The surface this binder covers is made mostly of loops, with an exposed stretch of backbone beside a hydrophobic patch of tryptophan, leucine and isoleucine. It belongs to the non-heme iron oxygenase ferredoxin subunit of a Candidatus Bathyarchaeota archaeon.

Target sequence: MADQLHKNQSYAFGTSRDNRSQRETPNRLKTGASHSLAKLVKIAEKRDLTEGSGRVVNVEGRSIALFRVKDEYFALANVCLHRGGPLGEGSLNGSTITCPWHGWKFDVRTGSFTVIPTLKVTTYKVREQNGSVMVEIP

Starting minibinder, 83 residues: MPNLKRPPRKGLGRYIPPELIELPPDYKATQAPRVRLPDGSIRYLVIMAAPDPEDPSKRAYQLHLLSEEEFEAFIKTEEEFFQ

Predicted starting complex, target first:
């Protein structure tokens, strides 16, 4: 991917502009918003998702494609990079999901498009908690 | 053609604002404009779908600068589905 700047700077820019003039990193919560922006939301029961399958789950206005691969869970935005197709309704083969609209294939672990791996669908962090599948929502 | 409008320019993330790039009047995704970077290299400007970071129930668009190799792969993928 030609846009190298976003890899090196994307996570630092949002907070540093507001707080750098003061001084230290201990004030990273000056807005308070960064700590309150991420929350853990239940999206499924582990037993309800068959190994090697995916489904679409809607939580807090987000359409999320949830996949189970070798007893691990992965979550992508349910929006194919191509034209917005519903990835969670596609065909899962191993860790590769095929979009049902135009057949674009993505690695569910990273969100990467297989033909051009620097192009990625949005991913969400997944945690397992007491038989439930939880996702971190920003 | 769909209206592929960019979100407003807020933040300096991965976006290249559309007003900084001159697009041909007959833009098509498969005929993406060429962009010359300061180091002299050529890239292709392609628009792709993503959730809107301000309202994730909506779609937004991202501008991507593809190398020539990446663009050829992209076009080949497009042609395979329209044949």
């Amino acid at each position: 991917m030609a846009d190298q700047l976003h890899k090196n700077q994307s996570y630092a820019f949002g907070t540093s502009r507001d707080n750098r003039s003061q001084r230290e990193t201990p004030n990273r919560l000056k807005t308070g918003a960064s700590h309150s922006l991420a929350k853990l939301v239940k999206i499924a029961e582990k037993r309800d998702l068959t190994e090697g399958s995916g489904r679409v789950v809607n939580v807090e206005g987000r359409s999320i494609a949830l996949f189970r691969v070798k007893d691990e869970y992965f979550a992508l935005a349910n929006v194919c990079l191509h034209r917005g197709g519903p990835l969670g309704e596609g065909s899962l083969n191993g860790s590769t999901i095929t979009c049902p609209w135009h057949g674009w294939k993505f690695d569910v672990r990273t969100g990467s498009f297989t033909v051009i791996p620097t192009l990625k669908v949005t991913t969400y962090k997944v945690r397992e908690q007491n038989g439930s599948v939880m996702v971190e929502i920003p | 053609m769909p209206n592929l409008k960019r979100p407003p320019r807020k933040g300096l993330g991965r976006y290249i604002p559309p007003e900084l790039i001159e697009l041909p009047p007959d833009y098509k995704a498969t005929q993406a404009p060429r962009v010359r970077l300061p180091d002299g290299s050529i890239r292709y400007l392609v628009i792709m779908a993503a959730p809107d970071p301000e309202d994730p129930s909506k779609r937004a668009y991202q501008l991507h600068l593809l190398s020539e190799e990446e663009f050829e792969a992209f076009i080949k993928t497009e042609e395979e589905f329209f044949q």

All structures and binding outcomes here are computational estimates, and none has been measured.

The binder's third strand pairs backbone to backbone through A49 with target L81, while its fourth strand and its helix lie over the hydrophobic patch. Each round mutates the best design so far and is judged against it. Residues belong to the binder unless marked as the target's.

Round 1 makes A73→R in the helix, where alanine only grazes target V115 and I116. The variant is predicted to bind more weakly. Arginine lies against target V115 and hydrogen-bonds to its backbone, and the binder shifts. That bond may not repay the cost of bringing a charge beside hydrophobic side chains.

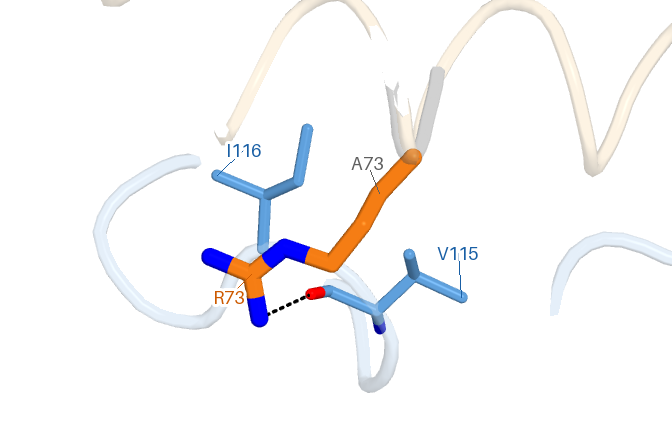
A73→R, with the old side chain in gray, the new one in orange, and target V115 and I116 in blue. The close-ups each come from a single predicted structure, whose polar contacts are dashed; the text goes by what most predictions agree on, which may be fewer bonds.

Round 2 pairs L12→R, in a loop with no lasting target contact, with E70→W in the helix, where glutamate rests on target I116 and hydrogen-bonds to target T118. Together they are predicted to weaken binding. R12 stays free, while tryptophan meets target N8, I116 and P117 in a different binding arrangement. The lost hydrogen bond and added bulk are plausible causes.

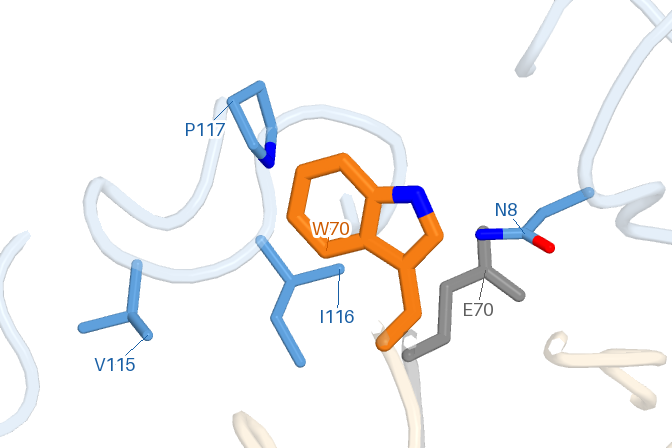
E70→W beside target N8, V115, I116 and P117.

In round 3, M48→I changes a third-strand residue touching target L81, W104 and L119, and P56→Q changes a loop residue against target R62. The pair is predicted to be deleterious. The binder cannot be placed reliably, so I can only suggest that branched isoleucine lacks methionine's reach, or that the loop needs proline's stiffness.

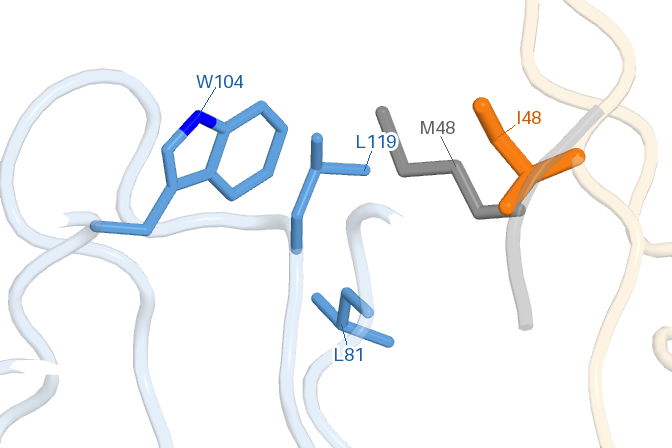
M48→I among target L81, W104 and L119.

Round 4 combines A50→M, at a third-strand position that brushes target V79, with E78→S, at a helix position that contacts and hydrogen-bonds to target H82. This design is predicted to bind far more weakly, and its placement is uncertain. Serine is probably too short to reach the histidine, although methionine could also crowd the strand.

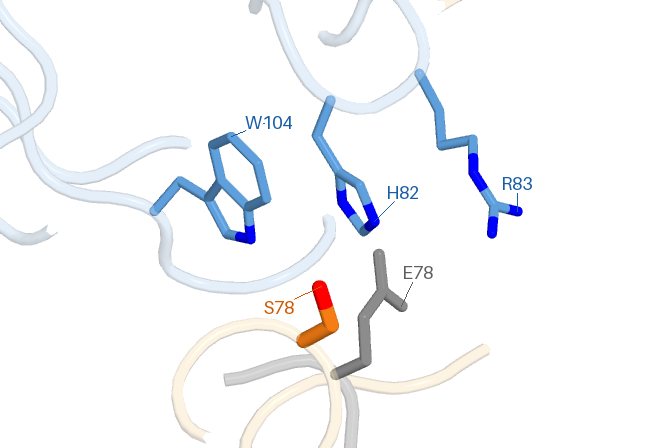
E78→S near target H82, R83 and W104.

Round 5 brings L12→I in the free loop, E70→F at the contact with target I116 and T118, and E78→Q opposite target H82. These are predicted to weaken binding greatly, and no trustworthy complex emerges. Phenylalanine cannot keep the hydrogen bond to the threonine, and glutamine lacks glutamate's charge; either loss could matter.

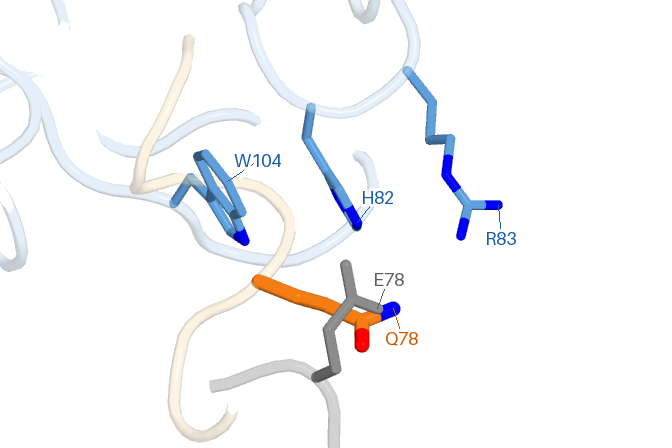
E78→Q near target H82, R83 and W104.

Round 6 makes R59→E and L65→Q in the fourth strand and F81→M in the helix. R59 hydrogen-bonds to the backbone of target R83, L65 has no regular partner, and F81 lies on target H102 and G103. The set is predicted to be roughly neutral, so the starting design stays. With the binder shifted, E59 touches target V79 and M81 keeps target H102. The original contacts seem replaceable, unless opposing effects cancel.

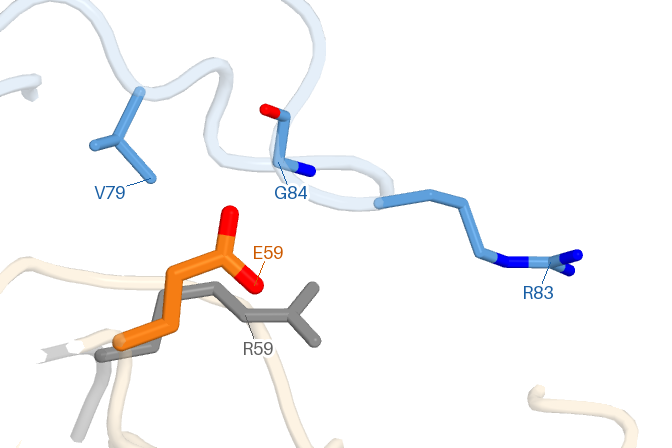
R59→E alongside target V79, R83 and G84.

Round 7 introduces R14→L in the first strand, where arginine touches target H6, and A73→L, where alanine skims target V115 and I116. The variant is predicted to bind more tightly, and both mutations are carried forward. The binder shifts, L14 has no persistent contact, and L73 settles on target I116. Added hydrophobic contact is the likely gain, though removing the arginine may contribute.

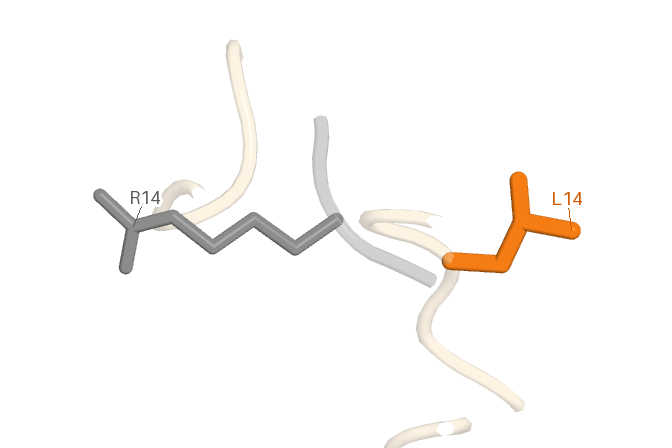
R14→L, with no target residue close enough to be drawn.

Round 8 tests T77→A alone, at a helix position resting on target W104. It is predicted to be neutral and is not kept. After a shift, alanine touches target W104, F113 and V115. A smaller side chain may let the helix approach more closely, but more neighbours need not mean more favorable packing.

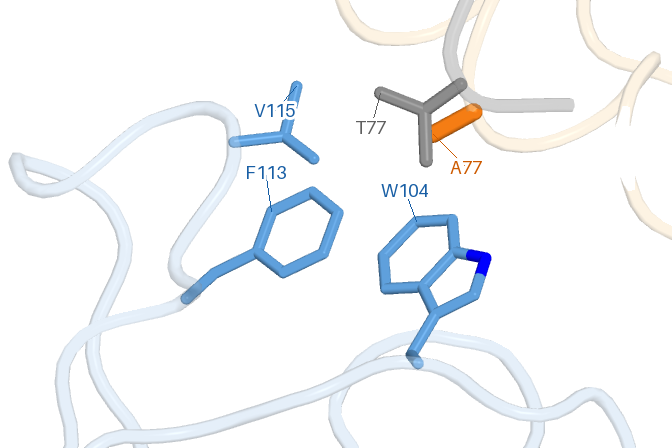
T77→A facing target W104, F113 and V115.

Round 9 changes three contacts: L66→Q in the fourth strand, against target L119, and F74→W and E78→L in the helix, against target W104 and H82 respectively. The combination is predicted to be strongly deleterious. Without a dependable model of the complex, the suspects are a polar group on the hydrophobic patch, an oversized ring and a lost hydrogen bond.

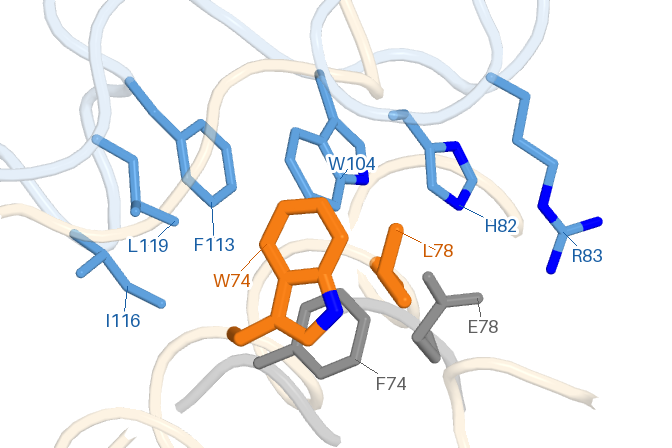
E78→L and F74→W with target H82, R83, W104, F113, I116 and L119.

Round 10 makes I47→L, at a third-strand position with no stable hold on the target. This is predicted to strengthen binding and joins the best design so far. Leucine only brushes target H82, and as the binder shifts, M48 loses target L119. The contacts do not explain the gain.

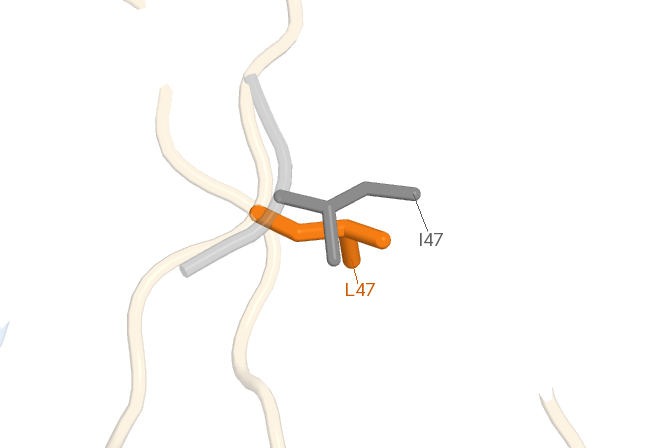
I47→L, with no target residue near enough to be shown.

Round 11 couples E19→R, in a loop that does not engage the target, with L73→V, where leucine now covers target V115 and I116. The result is predicted to bind more weakly. R19 finds no partner, and valine keeps both neighbours. The binder shifts, so that M48 trades target W104 for target L119, H64 also reaches that leucine, and F81 gains target G103. Valine's shorter reach and poorer fit in helices may be responsible, though the charge reversal cannot be excluded.

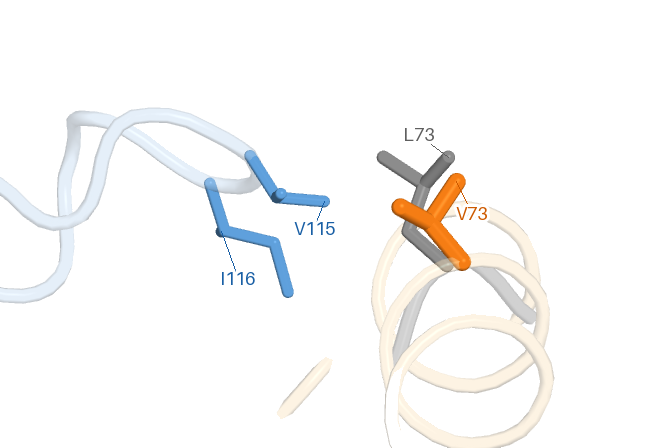
L73→V against target V115 and I116.

Round 12 is the single mutation L66→E, where leucine lies against target L119. It is predicted to weaken binding sharply. Glutamate makes no lasting contact, and in the shifted complex E70 loses its hydrogen bond to target T118, although F74 gains target F113, I116 and L119. A carboxylate is costly to strip of water, which probably makes it a poor partner for the target's leucine.

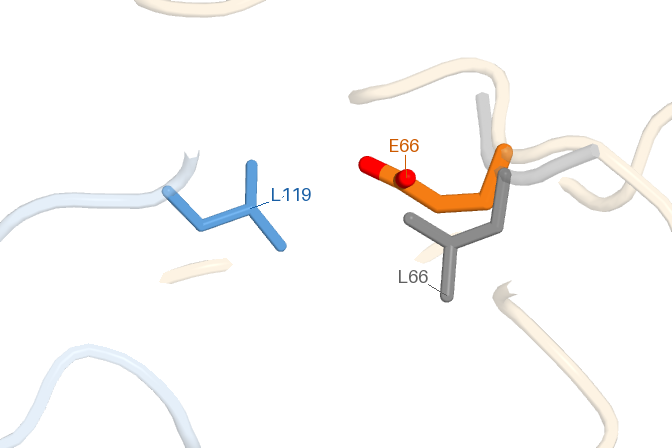
L66→E beside target L119.

Round 13 makes A50→W in the third strand, E54→I in a loop and F82→L in the helix. A50 and F82 lightly touch target V79 and R83 respectively, while E54 has no consistent partner. The variant is predicted to bind much more weakly and has no reliable placement. As in round 4, a large residue at position 50 may obstruct the backbone pairing next door, but neither round isolates it.

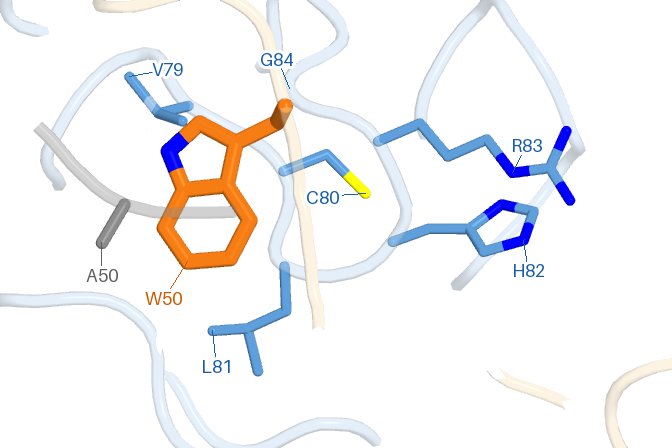
A50→W along the target stretch from V79 to G84.

Round 14 combines E54→D in that same loop with E70→T and L73→K, whose original side chains together cover target V115, I116 and T118. This is predicted to be highly deleterious. D54 stays free, and T70 and K73 retain only target I116. The binder shifts: L66 leaves target L119, M48 moves there from target W104, and F81 gains target G103. The missing hydrogen bond and a charge at position 73, echoing round 1, are likely contributors.

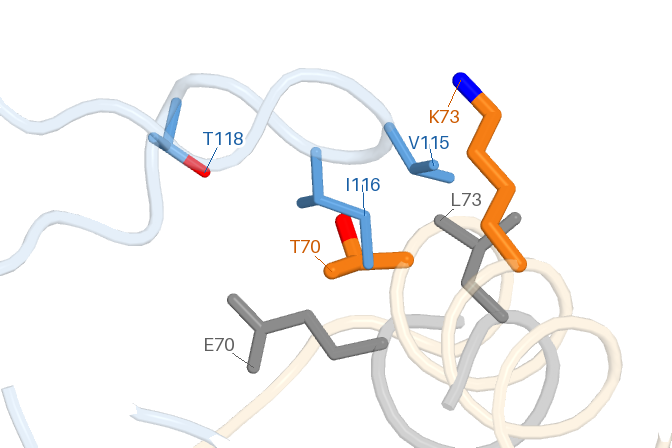
L73→K and E70→T with target V115, I116 and T118.

In round 15 the mutations are P51→W, P56→D and R59→N. P51 in the third strand sits on target A77 and V79, P56 meets target R62, and R59 touches target V79 while bonding to the backbone of target R83. The three are predicted to weaken binding severely, leaving the complex poorly defined. Losing two prolines may loosen this hairpin, and tryptophan may not fit.

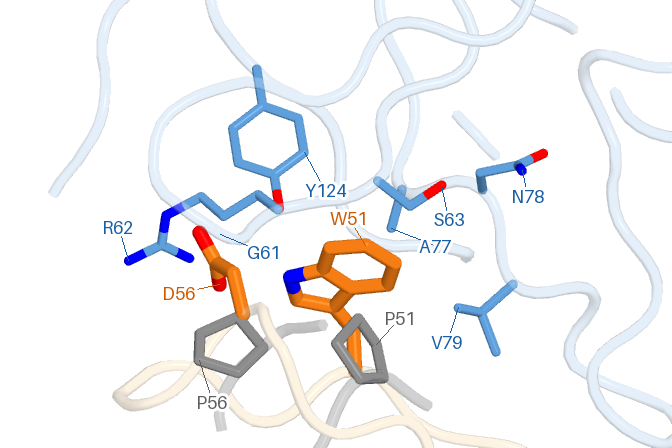
P51→W and P56→D near target G61, R62, S63, A77 and V79.

Round 16 adds two loop mutations, K10→E and P18→E, to T77→A. K10 grazes target T118, P18 has no regular contact, and T77 rests on target W104. This design is predicted to bind more tightly, and all three are kept. E10 lies against target Y11, and binder A77 stays on target W104. As the binder shifts, Y27 gains a backbone hydrogen bond with target R83 while R59 loses its bond there, F74 gains target I116, and M48 swaps target W104 for target L119. Since T77→A alone is predicted to be neutral in round 8, the gain may come from the loop mutations or depend on the combination.

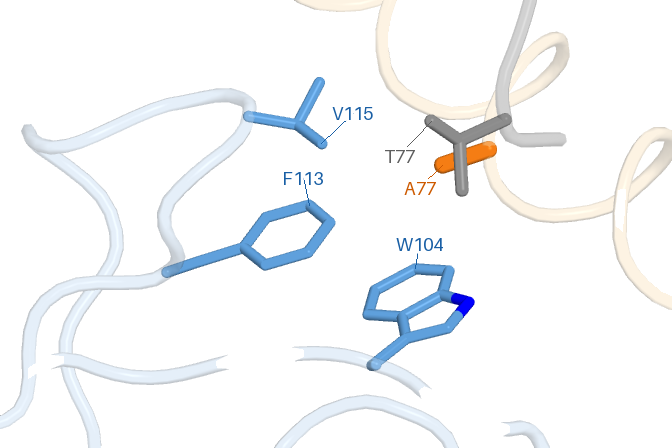
T77→A beside target W104, F113 and V115.

Round 17 makes R59→K, Y61→H and E78→F. R59 now touches target V79 and G84 and bonds to the latter's backbone, while Y61, on the same strand, skims target H82 and R83. E78 holds target H82 and forms a salt bridge with target R83. The mutations are predicted to weaken binding and are dropped. K59 keeps the backbone bond, H61 has no stable contact, and F78 touches target H82 without either polar interaction. In the shifted complex M48 and F81 gain target W104, but Y27 loses its bond and L73 loses target V115. The new packing probably cannot replace what glutamate provides.

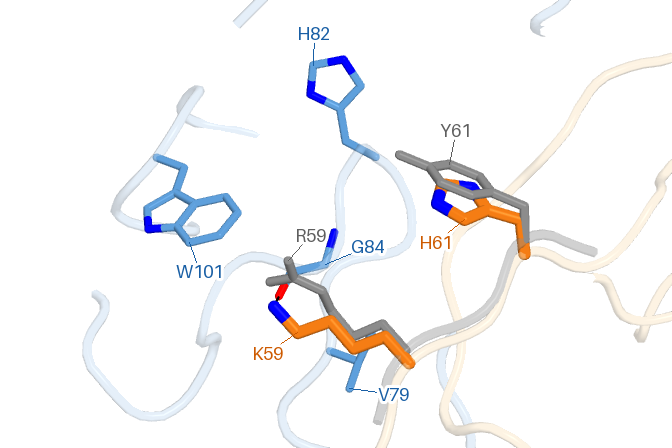
R59→K and Y61→H with target V79, H82, G84 and W101.

The best design overall comes from round 16. It carries K10→E, R14→L, P18→E, I47→L, A73→L and T77→A, has a confidently modelled interface, and is predicted to bind far more tightly than the start.

Final sequence: MPNLKRPPREGLGLYIPEELIELPPDYKATQAPRVRLPDGSIRYLVLMAAPDPEDPSKRAYQLHLLSEEEFELFIKAEEEFFQ

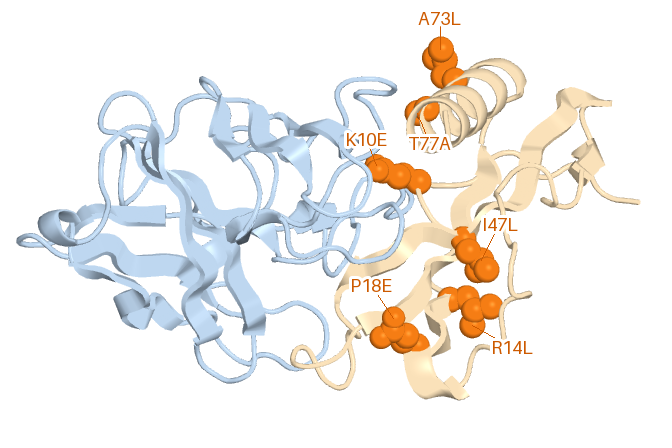
The whole final complex, with the target in pale blue, the binder in pale orange and side chains that differ from the start as orange spheres.

Against this target, the predictions favor a binder that pairs its backbone through A49 and S57 with target L81 and G61, then covers the hydrophobic patch with nonpolar side chains. M48 lies on target L81 and L119, L66 on target L119, L73 on target V115 and I116, and F74 on target W104, I116 and L119. Leucine at 66 has the most direct support, and a small residue suffices at 77. Leucine is preferred to isoleucine at 47, for reasons the contacts leave open.

Around that patch, the predictions favor glutamate at 70 for target T118 and at 78 for target H82 and R83, along with prolines at 51 and 56, although all of this rests on combined mutations. At the rim, R9 forms a salt bridge with target D3 and E10 meets target Y11, while positions 59 and 81 appear to allow some variation. The clearest things to avoid are an acidic residue at 66 and a basic one at 73, followed more tentatively by bulk at 50 and the loss of either glutamate at 70 or 78.